Scientist: The target is an ANTAR domain-containing protein from Sphingomonadales: MMIRPDNDELRDVIAIALTTAPGYALRDVMTTTRKLNRQVAIETLTARVVAALRPYELTREARSNEVGAGTLPLFPERG

The starting design is a 73-residue minibinder: SEEELERDVRARLAEAAEENESLGREMEREEAEAESEAAKARIEKEFISKAIRRMTEALVRLIRALMEEAEQQ

Backbone model:
Amino acid sequence: MMIRPDNDELRDVIAIALTTAPGYALRDVMTTTRKLNRQVAIETLTARVVAALRPYELTREARSNEVGAGTLPLFPERG
Amino acid sequence: SEEELERDVRARLAEAAEENESLGREMEREEAEAESEAAKARIEKEFISKAIRRMTEALVRLIRALMEEAEQQ
């Protein structure tokens, strides 16, 4: 099963992820002199966008995984 | 895979950050002329909004392209 947002929904989800990010990250992404800060901001914004998009399962792998997404319990820690 | 999505999003934001450098310079110039901290805060909000809009549109294009690629496979 594939979930596909239209353009308006996609834009809204991404914009919300970015606008709710920490203010320092939004400011640091525009810096011209603090390259380390800019890289950290890019990582912060990336993580937020990826998390916001996760429910849509935009890859074919999510569509083909009918048993359970993200399940890795090969290691039976039954105590 | 989510790893591929993260890599693509990170790369696209890095490209947008380079495009945002001109916005950052404009913001700094306007803040230097601002008469108060309230004016500086207003200027910052305006420029952050512009950067967000640019990054959002770039990511929308990226995600649409990824979805179209997945359909062709």
């Amino acid at each position: 099963m594939m979930i596909r947002p239209d353009n308006d929904e996609l834009r809204d989800v991404i914009a919300i992820a970015l606008t709710t990010a920490p203010g320092y990250a939004l400011r640091d992404v525009m810096t011209t002199t603090r390259k380390l800060n800019r890289q950290v901001a890019i990582e912060t914004l990336t993580a937020r966008v990826v998390a916001a998009l996760r429910p849509y399962e935009l890859t074919r792998e999510a569509r083909s995984n009918e048993v359970g997404a993200g399940t890795l319990p090969l290691f039976p820690e039954r105590g | 895979s989510e790893e591929e999505l993260e890599r693509d999003v990170r790369a696209r934001l890095a490209e947008a950050a380079e495009e945002n450098e001109s916005l950052g310079r404009e913001m700094e110039r306007e803040e230097a002329e601002a008469e108060s901290e309230a004016a500086k805060a207003r200027i910052e909000k305006e420029f952050i909004s512009k950067a967000i809009r640019r990054m959002t549109e770039a990511l929308v294009r990226l995600i649409r392209a990824l979805m179209e690629e997945a359909e062709q496979q």

Where do they meet?

Colleague: The binder's two helices cover a mostly helical, hydrophobic surface that includes target Leu10, Ile14, Leu26, Met30 and Val49, bordered by target Arg4, Arg27 and Arg38. All structures and binding effects here are computed and would need experiments to confirm them.

Scientist: The first round is A51N+R64Q, in helix 2. Binder Ala51 touches target Met30, and binder Arg64 hydrogen-bonds to target Asn7. Would the variant bind better or worse?

Colleague: Better, by prediction, so it becomes the parent sequence. Both new side chains keep those partners, and binder Leu23 replaces Asn20 against target Met30. Neutral glutamine may suit this arginine-rich target, but either substitution could be responsible.

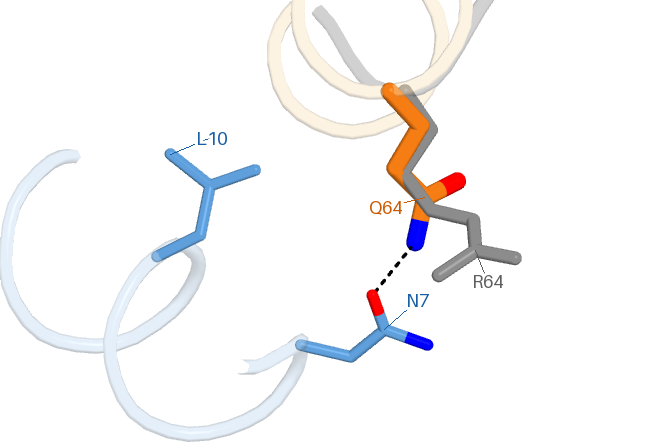
R64Q near target Asn7 and Leu10, with the old side chain gray, the new one orange and target residues blue. These views use one predicted model apiece and draw its polar contacts as dashes; the text follows the consensus of the predictions, so the two can differ.

Scientist: Binder Gln64 hydrogen-bonds to target Asn7, and the binder's terminal Gln73 grazes target Arg60. Is binding enhanced by Q64L+Q73D?

Colleague: No, predicted binding is diminished. The leucine rests against target Asn7 and Leu10, while the aspartate stays peripheral. Losing the hydrogen bond may outweigh the added packing.

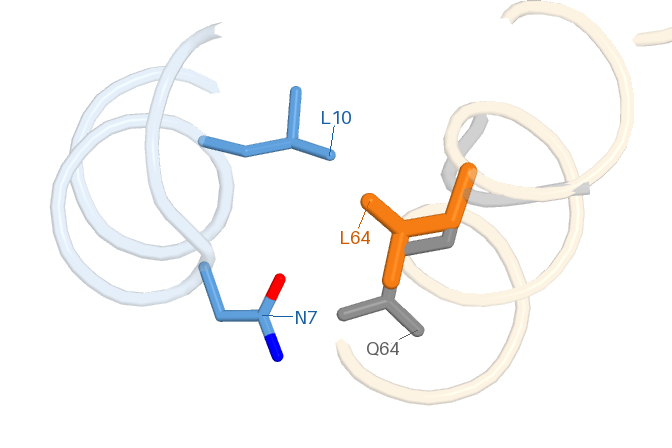
Q64L beside target Asn7 and Leu10.

Scientist: Binder Leu5, in helix 1, touches target Val50 and Thr59, and binder Asn51 meets target Met30. True or false: L5K+N51H would boost affinity.

Colleague: False; computed affinity goes down. The lysine trades its packing for a salt bridge with target Glu57, and the histidine still meets target Met30. An exposed ion pair may be poor compensation for hydrophobic contact.

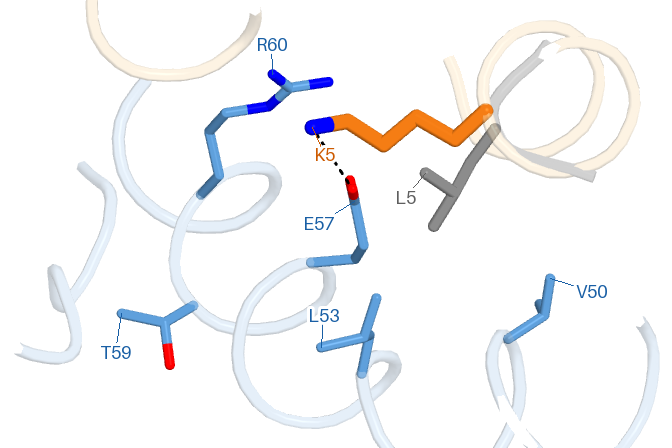
L5K with target Val50, Glu57 and Thr59.

Scientist: In helix 2, Ile63 contacts target Leu10 and Leu53, and binder Met67 covers target Arg4, Pro5 and Leu58. Would I63V+M67R bind better or worse?

Colleague: Worse than the parent sequence, the predictions say. The shorter valine loses target Leu53, and the arginine only brushes target Pro5. Both probably leave this patch underfilled.

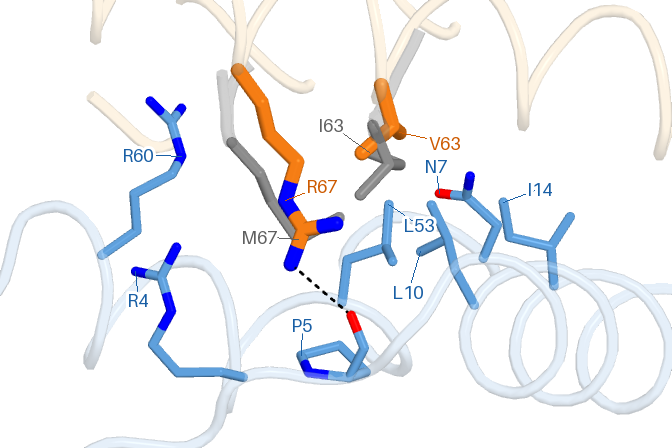
I63V+M67R with target Arg4, Pro5, Leu10 and Leu53.

Scientist: On that helix, Phe47 lies against target Met30, while binder Ala70 has no steady partner. Does F47D+A70K enhance binding?

Colleague: No, modelled binding is greatly diminished. The lysine reaches target Met2, but the aspartate hardly meets target Met30, and salt bridges to target Arg11 and Arg38 disappear. Replacing an aromatic ring with a charge may disturb local packing.

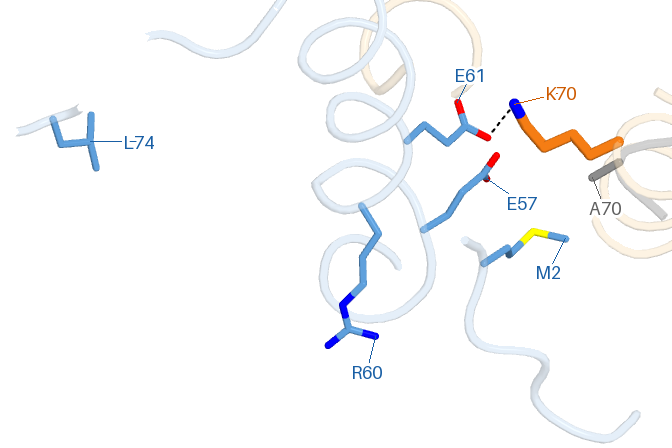
A70K with target Met2, Arg60 and Glu61.

Scientist: Near the binder's end, Glu71 pairs with target Arg4, and binder Gln73 skims target Arg60. True or false: E71R+Q73W would raise affinity.

Colleague: False; expected affinity falls. The new arginine puts positive charge beside target Arg4, and the tryptophan finds no lasting contact. Turning attraction into repulsion is the likely cost.

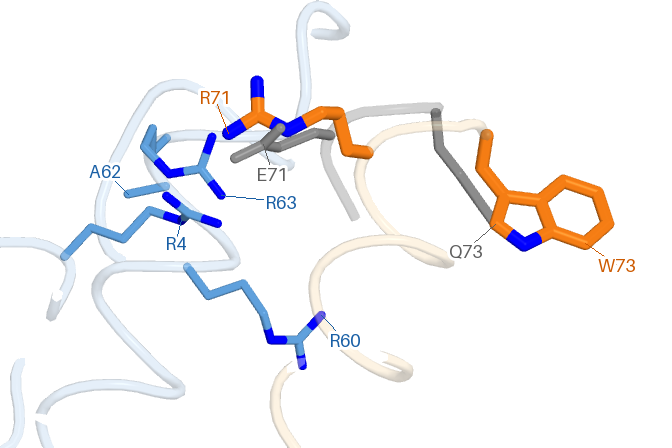
E71R+Q73W near target Arg4 and Arg60.

Scientist: Binder Val9, in helix 1, sits against target Thr46, Val49 and Val50. Binder Glu44, in helix 2, forms a salt bridge with target Arg27. How would V9N+E44D compare?

Colleague: Far worse in the predictions, with no reliable placement of the binder from which to read contacts. A polar amide may suit that nonpolar patch poorly, and the shorter acid may struggle to reach its partner.

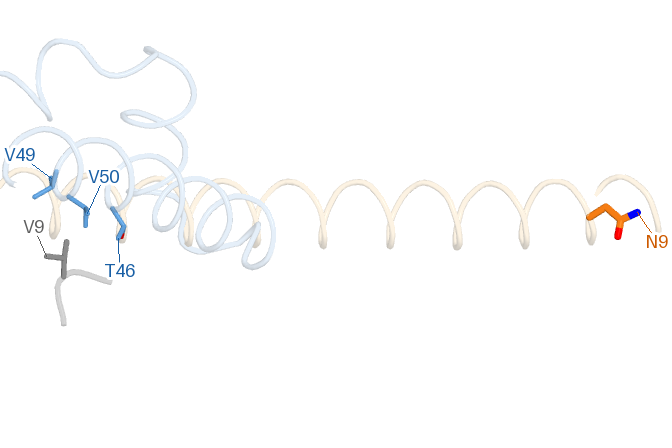
V9N laid onto the earlier design's pose, with target Thr46, Val49 and Val50.

Scientist: Gly24, in binder helix 1, scarcely reaches target Met30 and Thr32. Binder Ile48, in helix 2, touches target Leu26 and Arg27. Is binding enhanced by G24N+I48M?

Colleague: Yes, predicted binding is enhanced, and both substitutions join the parent sequence. Both new side chains contact target Met30, and the methionine retains target Leu26. Enclosing target Met30 more closely may explain the gain, though binder Leu23 lets go of it.

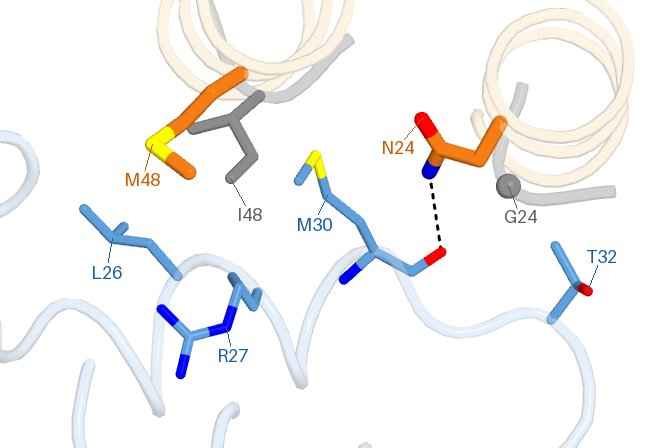
G24N+I48M with target Leu26, Arg27, Met30 and Thr32.

Scientist: Binder Glu21, in helix 1, pairs with target Arg38, and binder Phe47 now only grazes target Met30. True or false: E21M+F47R would boost affinity.

Colleague: False; computed affinity drops sharply, and the bound arrangement is uncertain. Methionine cannot form the salt bridge. Both charged replacements of binder Phe47 accompany large losses, so the ring might support the binder's fold, but neither is tested alone.

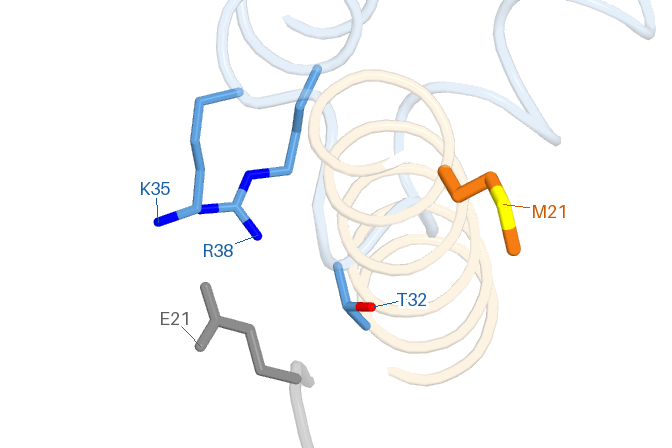
E21M superimposed on the earlier design's pose, with target Thr32, Lys35 and Arg38.

Scientist: Binder Ala17 touches target Arg38 from helix 1, and binder Ile52 meets target Leu18, Thr19 and Leu26 from helix 2. Would A17G+I52V bind better or worse?

Colleague: Much worse, as modelled. The valine retains only target Leu26, the glycine hardly reaches target Arg38, and binder Glu21 loses its salt bridge. Reduced packing probably hurts, and glycine may also loosen the helix.

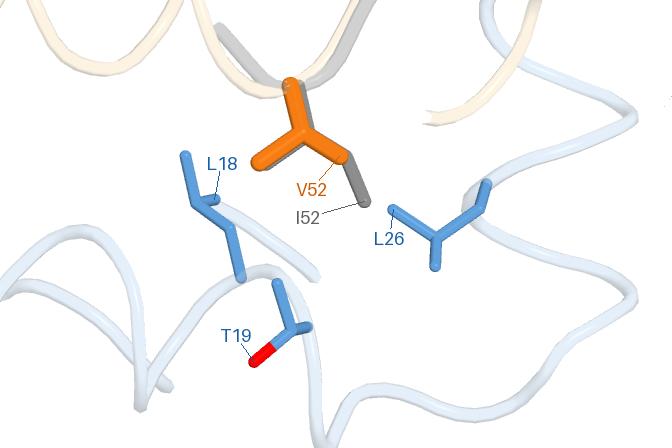
I52V with target Leu18, Thr19 and Leu26.

Scientist: Binder Glu6, in helix 1, leans on target Val50, while binder Ala65, in helix 2, makes no steady contact. Does E6A+A65R enhance binding?

Colleague: No, predicted binding is essentially unaltered, and the parent sequence stays. The alanine skims target Thr46 and Val50, and the arginine finds no partner. Neither position seems to contribute much.

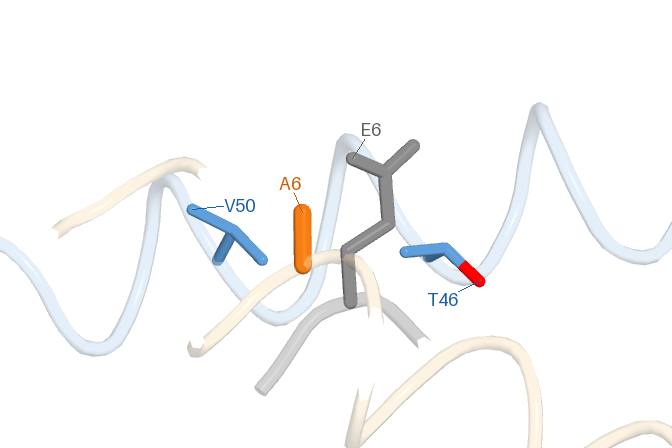
E6A near target Thr46 and Val50.

Scientist: Binder Val9 contacts target Thr46 and Val49, and binder Glu21 pairs with target Arg38. True or false: V9M+E21D would increase affinity.

Colleague: False; modelled affinity goes down. Yet the methionine adds target Val50 and the aspartate keeps the salt bridge, so the contacts don't explain the loss.

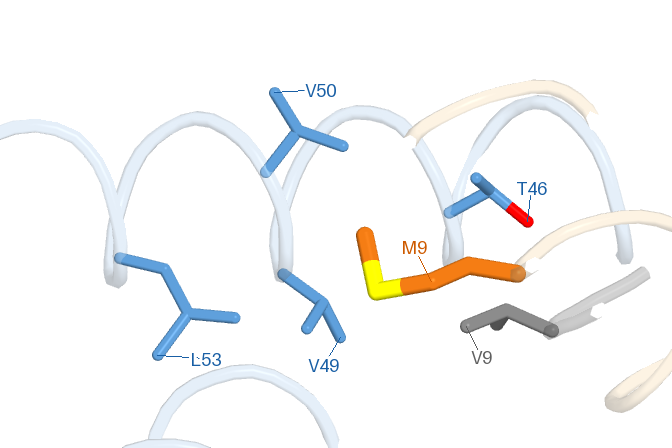
V9M with target Thr46, Val49, Val50 and Leu53.

Scientist: Ser1, at the binder's tip, brushes target Glu57. Binder Thr56, in helix 2, nestles against target Arg11, Ile14 and Ala15. Better or worse with S1K+T56Y?

Colleague: Far worse, by prediction. The lysine gains a backbone hydrogen bond with target Thr59, and the tyrosine keeps threonine's partners. However, binder Ile52 loses target Leu18 and Thr19, and binder Val60 loses target Leu10. The bulky ring may wedge its neighbours away.

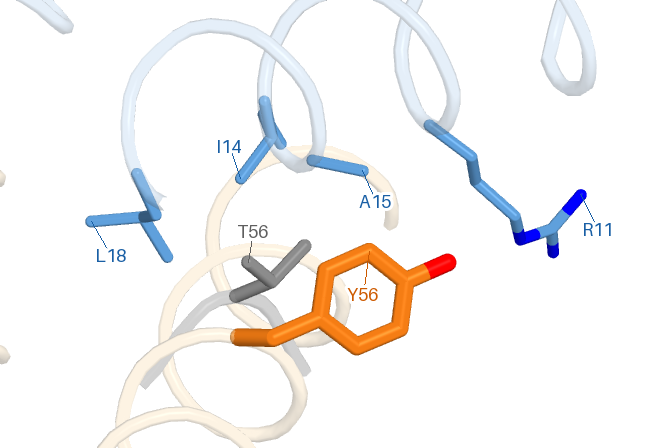
T56Y with target Arg11, Ile14, Ala15 and Leu18.

Scientist: Binder Glu4 and Glu68, in helices 1 and 2 respectively, have no steady target contacts. Is binding enhanced by E4R+E68D?

Colleague: Yes, computed binding is enhanced, making this the parent sequence. Binder Asp68 forms a salt bridge with target Arg4, and binder Met67 and Glu71 gain target Met2. The shorter acid may place its charge better, although the binder's new arginine, still without a target partner, could help indirectly.

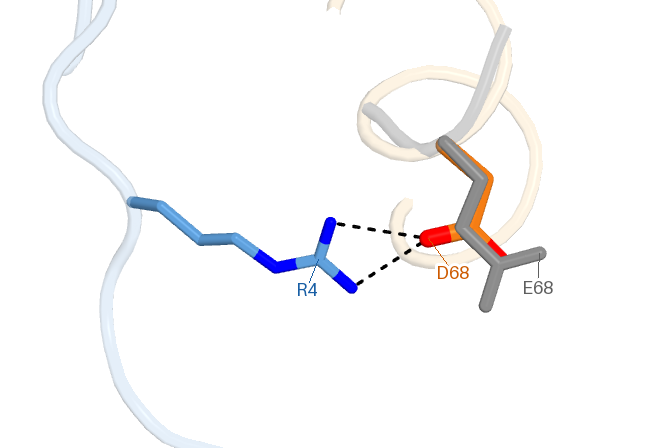
E68D beside target Arg4.

Scientist: Binder Thr56 sits against target Arg11, Ile14 and Ala15, and binder Ala70 now touches target Met2. True or false: T56L+A70M would boost affinity.

Colleague: False; expected affinity declines. The leucine keeps the same partners, while the methionine shifts to target Leu58. Binder Val60 loses target Leu10, as it does with tyrosine, suggesting limited room at binder position 56.

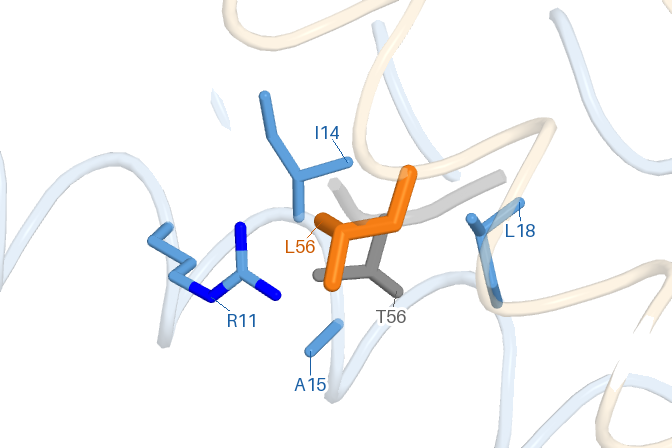
T56L with target Arg11, Ile14, Ala15 and Leu18.

Scientist: Binder Met48 touches target Leu26 and Met30, and binder Asn51 also meets that methionine. Would M48I+N51S bind better or worse?

Colleague: Worse, in the predictions. The serine still touches target Met30, but the isoleucine doesn't, and binder Asn24 loses its hydrogen bond to that residue's backbone. This again suggests that enclosing it matters.

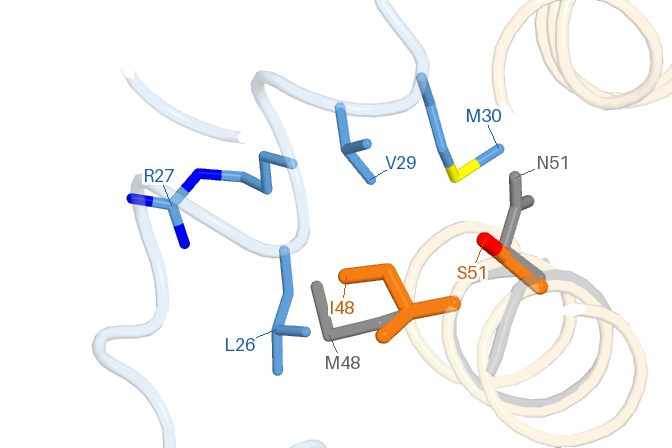
M48I+N51S with target Leu26, Val29 and Met30.

Scientist: Binder Ala39, in helix 2, lacks a steady partner, and binder Asn51 rests on target Met30. Does A39E+N51S enhance binding?

Colleague: No, predicted binding is diminished. The glutamate finds no partner and the serine keeps its contact, but binder Asn24 loses packing against target Met30, and binder Glu21 its bridge to target Arg38. Two losses sharing N51S cast suspicion on serine without isolating it.

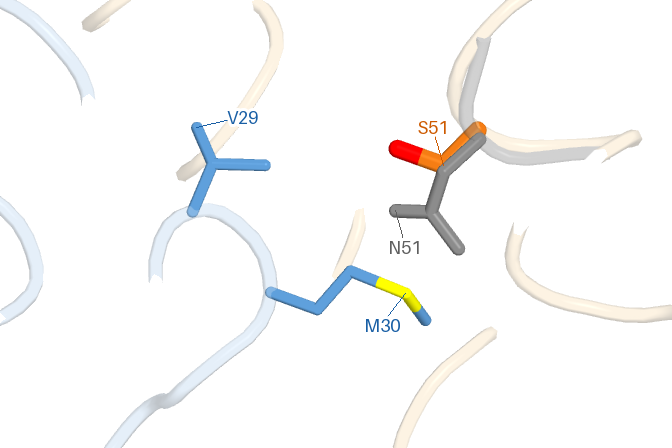
N51S beside target Val29 and Met30.

Scientist: Which design comes out best overall?

Colleague: The one carrying E4R+G24N+I48M+A51N+R64Q+E68D, with a confidently modelled interface and far better predicted binding than the start: SEERLERDVRARLAEAAEENESLNREMEREEAEAESEAAKARIEKEFMSKNIRRMTEALVRLIQALMDEAEQQ

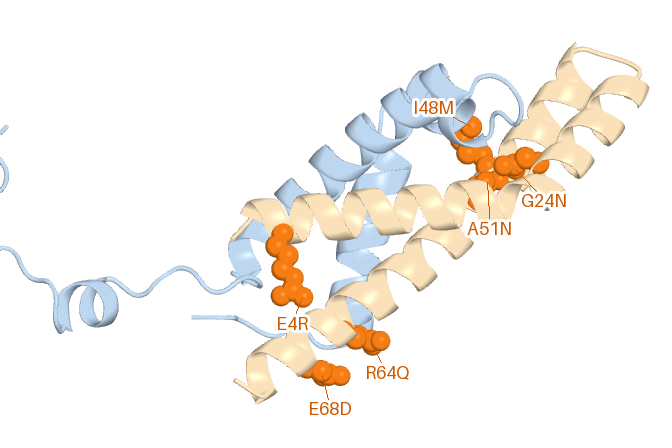
The whole final complex, with the target pale blue, the binder pale orange and side chains that differ from the start as orange spheres.

Scientist: So what does this target want from a binder?

Colleague: Since substitutions come in pairs, individual preferences are inferences. The predictions favor a hydrophobic face built from binder Leu5, Val9, Ile52, Ile63 and Met67, with Phe47 retained and a compact threonine at 56. They favor surrounding target Met30 with binder Asn24, Met48 and Asn51. At the rim, they favor a neutral hydrogen-bonding partner at binder position 64 for target Asn7, glutamate at 21 for target Lys35 and Arg38, and acids at 68 and 71 for target Arg4. They disfavor shrinking the hydrophobic side chains or making them polar, adding bulk at 56, and placing positive charge beside target Arg4.